# Shaping a minibinder for a protein adenylyltransferase

Our target is a protein adenylyltransferase from Pseudomonadota.

Here is its sequence: MDIAKGDTRFCTFPRIEIEANKLFKQLEQQNYFQGLAKPVLIQKIADFYCEVNVIHPFREGNGRTQRIFFEHLLAHCGYGVQWSKINNKEVWIQANIDGFNCRLDGLIAIFEACIITPE

And here is our starting minibinder: MNIWLRLFFRLFMAIGDPKLTERMMDDLKELVKDEDTDEVIEFLEDLKNRSPESRREMLQELIDRIKEQ

Predicted structure:
């Protein structure tokens, strides 16, 4: 039976909303990362990015939504984001794999390059 | 619905700067085009009902803009 035919209430079963709310409350408790020194901010951003990706009910392609989310979050912190600094797809993919395995070195390096102080 | 979009709607609710709110609405409207519109509206109505009254007008404006596209 194809789930798309709507024979049951499949769309109400995923825990996405519960996990998203939990992660957002953590962000709220950390004051949306405002007021942090840049090295600390980068670590928090890398960790938050990995926390969201561990929640596996959804995997999209190029990550446009996540990039725009971070643009707004970082703007709220007083920073810009220059995604063009991510110019090696293989490095990005490996950093994400490493992050899933609790190693943030690659993601931190990438975010260090991307997160900029506006003039 | 995309988990980053769920987070983005919540960030939209958290930020009170009207200038940032307008830019976020524009981005959110564009991102919603890749989603089931009825599902998004249902989510936003529920979020609005659980929100302080001061935020409900802003959420209703976003809902209205999504319905108009």
């Amino acid at each position: 039976m194809d789930i798309a035919k709507g024979d049951t209430r499949f769309c109400t079963f995923p825990r996405i909303e519960i996990e998203a709310n939990k992660l957002f409350k953590q962000l709220e408790q950390q004051n949306y990362f405002q007021g942090l020194a840049k090295p600390v901010l980068i670590q928090k951003i890398a960790d938050f990015y990995c926390e969201v990706n561990v929640i596996h009910p959804f995997r999209e392609g190029n990550g446009r939504t996540q990039r725009i989310f971070f643009e707004h979050l970082l703007a709220h912190c007083g920073y810009g984001v220059q995604w063009s600094k991510i110019n090696n797809k293989e490095v990005w993919i490996q950093a994400n794999i490493d992050g899933f395995n609790c190693r943030l070195d690659g993601l931190i390096a990438i975010f260090e390059a991307c997160i900029i102080t506006p003039e | 619905m995309n988990i980053w979009l769920r987070l983005f709607f919540r960030l939209f609710m958290a930020i009170g700067d009207p200038k940032l709110t307008e830019r976020m609405m524009d981005d959110l409207k564009e991102l919603v085009k890749d989603e089931d519109t009825d599902e998004v509206i249902e989510f936003l109505e529920d979020l609005k009902n659980r929100s302080p009254e001061s935020r409900r007008e802003m959420l209703q404006e976003l809902i209205d803009r999504i319905k108009e596209q």

Every structure and outcome we discuss is a computed prediction, untested by experiment.

## Around target H72 and F24

We begin with F8W, in the binder's first helix. When it enters the starting design, predicted binding improves. Phenylalanine lies against target I68, F69 and H72. Tryptophan gives up I68 but keeps the others and adds a hydrogen bond to H72, which may explain the gain. We carry W8 forward.

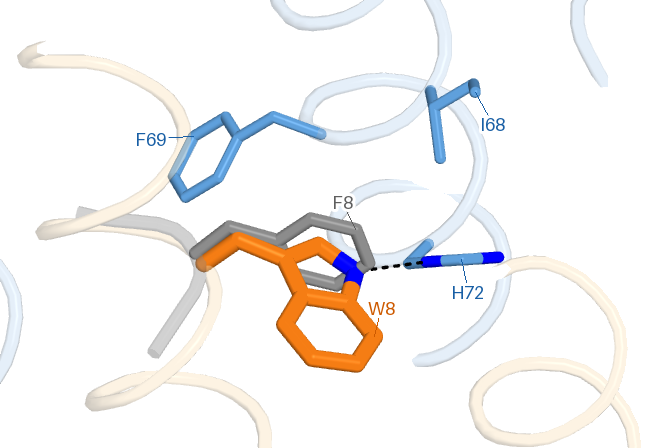
F8W beside target I68, F69 and H72, with the old side chain gray, the new one orange and target residues blue. In every panel, a dashed line is a polar contact in that particular model; the discussion ignores those that don't recur across predictions.

Next is M24I, in the binder's second helix. In this variant, the predicted hold is much weaker than in the best design so far. Methionine reaches target H72, whereas isoleucine finds no lasting partner, and binder D27 loses H72 too. A shorter, branched side chain probably fits poorly here.

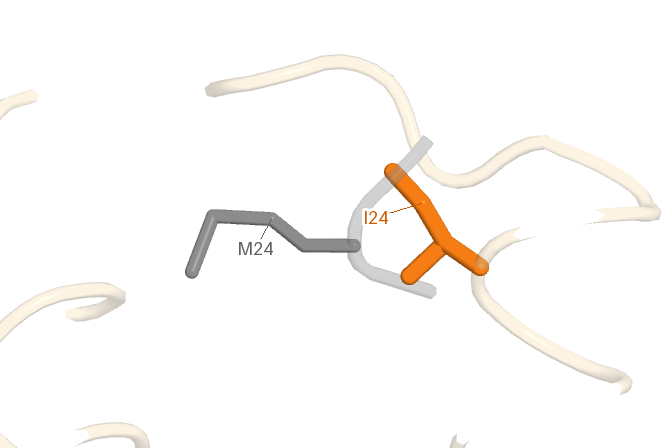
M24I, with the old binder laid onto the new pose.

Back in the first helix, L7R is predicted to destabilize the complex severely. Leucine nestles among target A20, F24, F48, V52 and F69. Arginine keeps only F24 of these and hydrogen-bonds to target N21 instead. Presumably this greasy pocket cannot accommodate a charge.

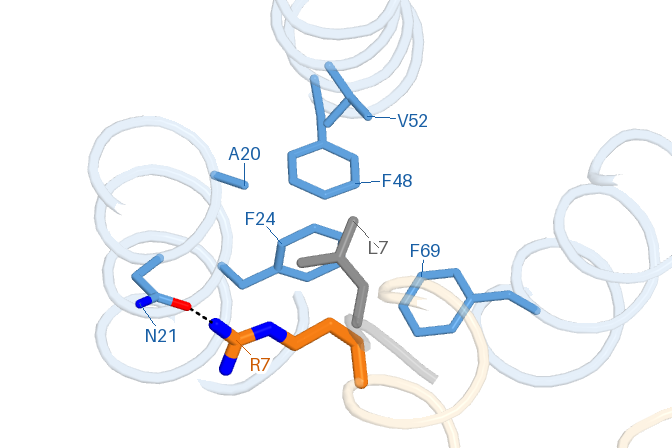
L7R among target A20, N21, F24, F48, V52 and F69.

When R10H, a turn farther along, enters the best design so far, predicted binding holds about steady. Like arginine, histidine hydrogen-bonds to target N21 and leans on F24, so it seems to do the same job. We keep R10.

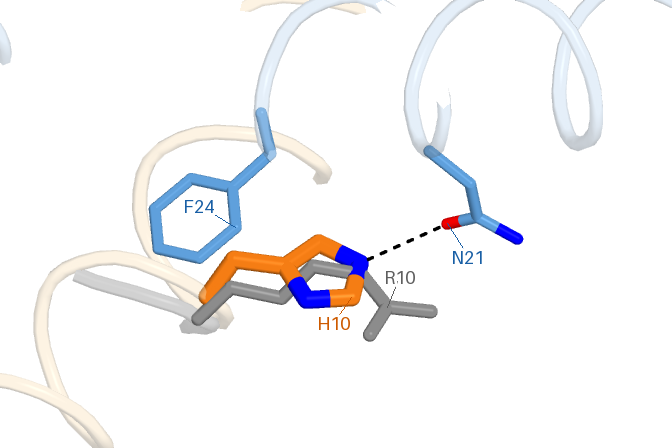
R10H beside target N21 and F24.

## The ends of the binder's first helix

In the I15T variant, edited in the loop after this helix, the computed hold is weaker. Isoleucine rests against target H76, which threonine only grazes. The smaller, more polar side chain likely covers that ring less well.

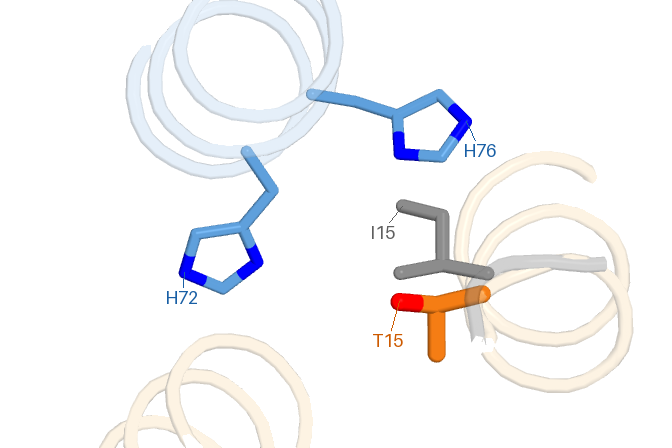
I15T near target H72 and H76.

At the start of the helix, I3A greatly destabilizes the modelled complex. Isoleucine fits among target I16, A20, V52 and H56. Alanine touches target I55 and H56, with a backbone hydrogen bond to the latter, while binder W8 and D27 lose their hydrogen bonds to target H72. Losing this hydrophobic anchor appears to shift the binder.

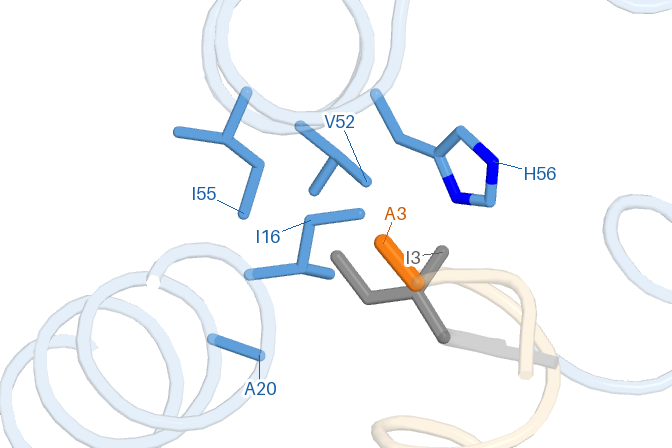
I3A among target I16, A20, V52, I55 and H56.

With N2L, in the loop just before it, predicted binding stays about the same. Asparagine hydrogen-bonds to target N62 and touches T65, while leucine merely brushes target I16, G61 and T65. That hydrogen bond looks dispensable, but we keep N2.

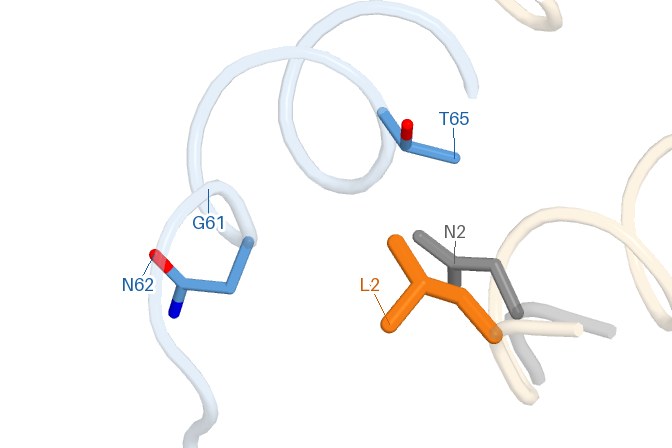
N2L near target G61, N62 and T65.

## The third helix, and back toward target H72

Now take E42A, in the binder's third helix. In this variant, the predicted hold is much weaker. Neither side chain has a lasting target contact, so direct contacts don't explain the result. Binder W8 and D27 do lose their packing against target H72, which may point to an indirect effect.

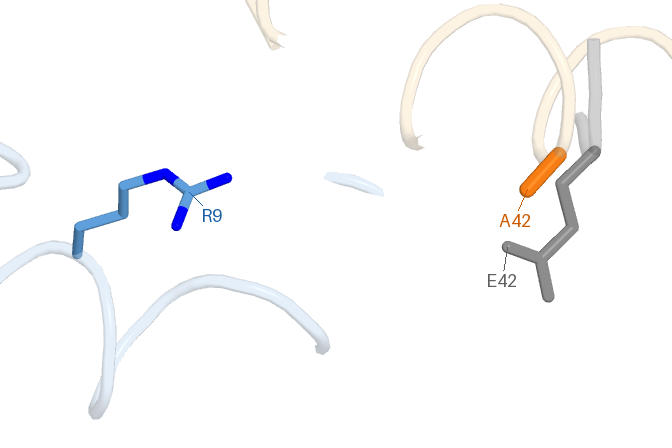
E42A shown with target R9.

This round returns to the first helix with W8V, which is predicted to destabilize the complex. Valine still touches target F69, but tryptophan's packing and hydrogen bond with target H72 are gone. Being hydrophobic is apparently not enough here.

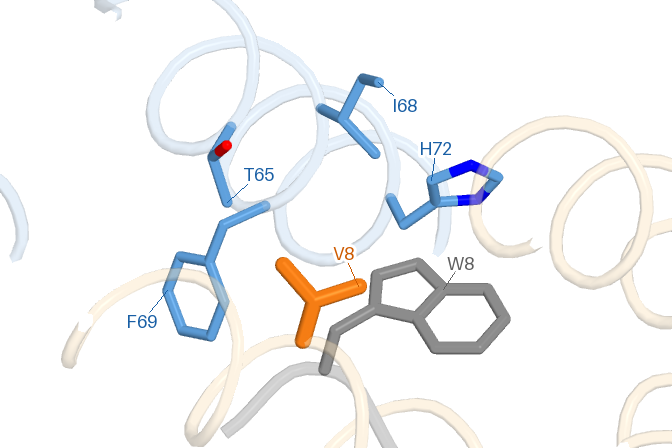
W8V beside target T65, I68, F69 and H72.

When M24T goes into the second helix of the best design so far, predicted binding declines. Threonine loses methionine's contact with target H72, and binder L20 leaves target H76. Both losses also occur with isoleucine, suggesting that methionine's long, flexible reach matters.

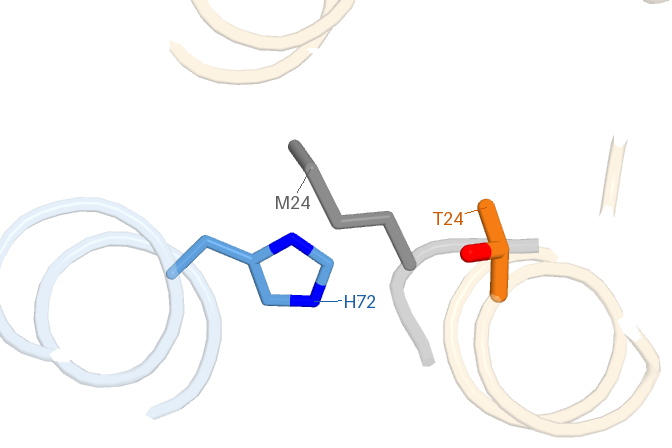
M24T beside target H72.

## Charged residues on the binder's second helix

In the E30N variant, the computed hold is essentially unchanged. Glutamate forms a salt bridge with target R64 and lies against I68, whereas asparagine only skims both. The bridge seems to add little, as is common for charge pairs exposed to water. E30 stays.

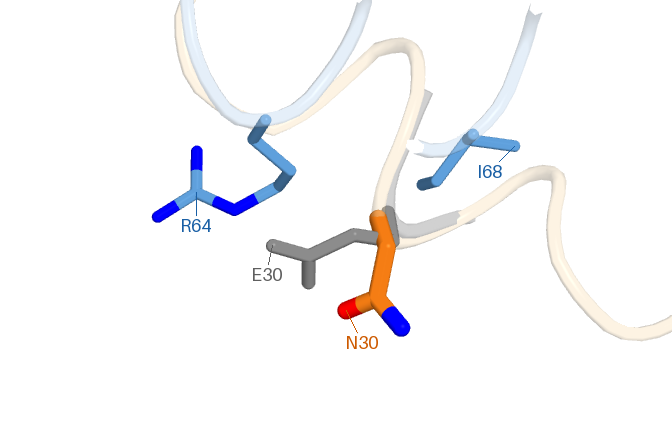
E30N near target R64 and I68.

What about R23K? It is predicted to destabilize the complex sharply. Arginine hardly reaches target H72 and A75. Lysine gains a salt bridge with target E71, while binder E30 slips off target I68. These contacts don't account for so large a drop, but notice that a new salt bridge guarantees nothing.

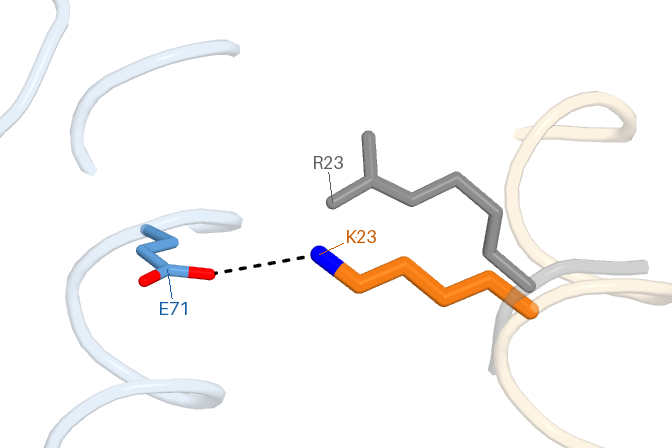
R23K beside target E71, with the old binder laid onto the new pose.

## Across the faces of the first two helices

When I3S enters the binder's first helix, predicted binding falls steeply. Serine gives up isoleucine's pocket and just grazes target I16 and E17, and binder W4 comes away from target Q66, F69 and F70. As with alanine, a small side chain seems unable to seat this end of the helix.

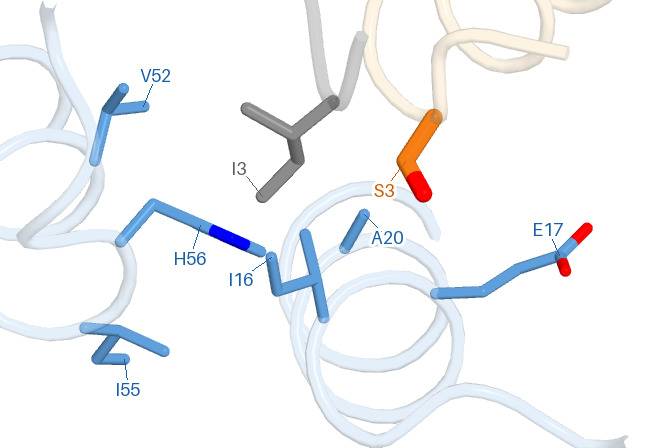
I3S among target I16, E17, A20, V52, I55 and H56.

In the W8G variant, the predicted hold is far weaker. The binder has no reliably modelled position, so we cannot describe new contacts. Glycine removes the ring that meets target F69 and H72, and may also loosen the helix.

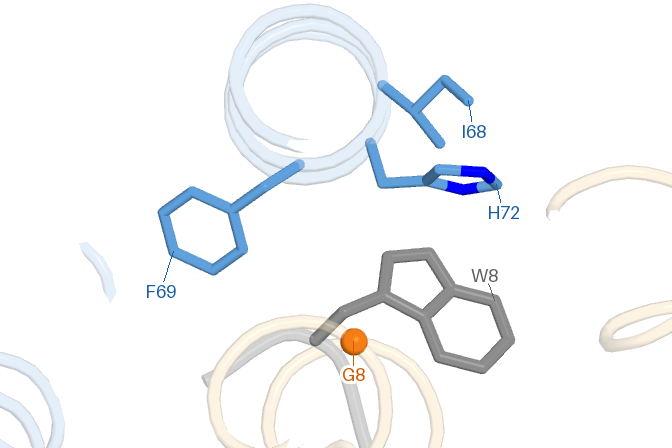
W8G shown with target I68, F69 and H72.

At the far end of that helix, A14D destabilizes the modelled complex. Alanine touches target Y32. Aspartate contacts target F24 and Y32 and even hydrogen-bonds to the tyrosine, but it sits close to target E28. Repulsion between the negative charges probably outweighs the new bond.

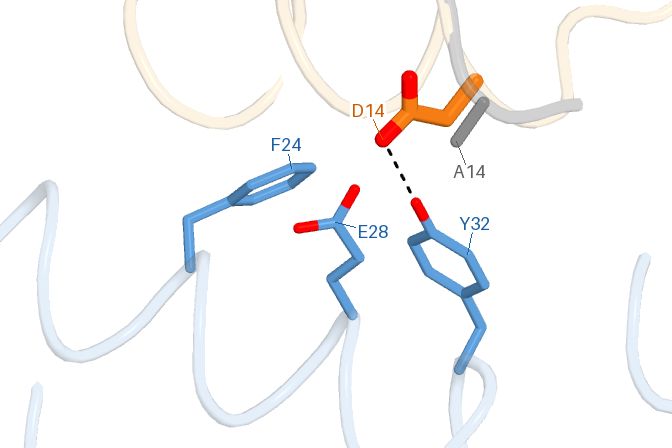
A14D beside target F24, E28 and Y32.

When D27S goes into the second helix of the best design so far, predicted binding improves. Aspartate presses against target I68 and H72 and hydrogen-bonds to the histidine. Serine scarcely meets either, while binder R6 regains contact with target A20. The contacts offer no clear explanation, though removing a charge beside hydrophobic target I68 may lower the cost of shedding water. We carry S27 forward.

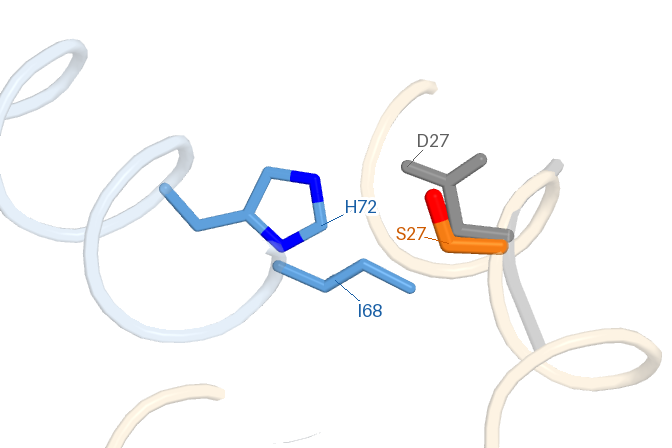
D27S beside target I68 and H72.

## The interface as a whole

Our best design overall combines F8W and D27S, and its predicted binding is far better than at the start.

Here is its sequence: MNIWLRLWFRLFMAIGDPKLTERMMDSLKELVKDEDTDEVIEFLEDLKNRSPESRREMLQELIDRIKEQ

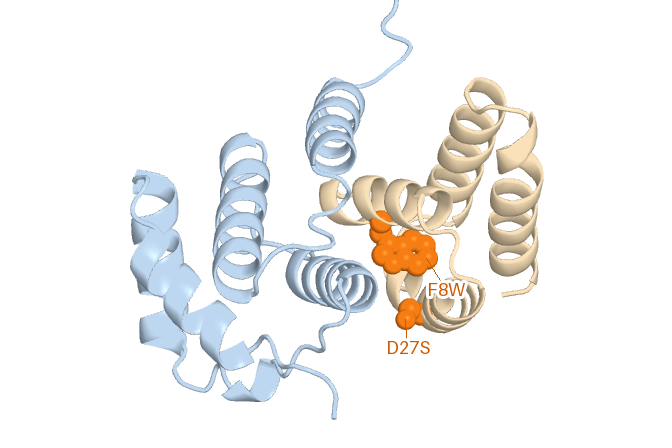
The whole final complex, with the target pale blue, the binder pale orange and the side chains from F8W and D27S as orange spheres.

So what does this target want? The predictions favor a hydrophobic face on the binder's first helix. That means a bulky I3 against target I16 and V52, an uncharged L7 against target F24 and F69, and W8 offering a large ring and a hydrogen bond to target H72. Binder W4 and L11 also line this face, though neither is tested by an edit.

Around that core, the predictions favor a small, neutral A14, a hydrophobic I15, a long, flexible M24, and serine over aspartate at binder position 27. They also favor keeping binder R23 and E42, for reasons the contacts leave open. Binder positions 2, 10 and 30 each tolerate the one substitution tried.

What they disfavor is shrinking the binder's anchors at positions 3 and 8, putting a short, branched side chain at 24, or bringing charge into the hydrophobic pocket or an acid next to target E28, even when a new hydrogen bond comes with it.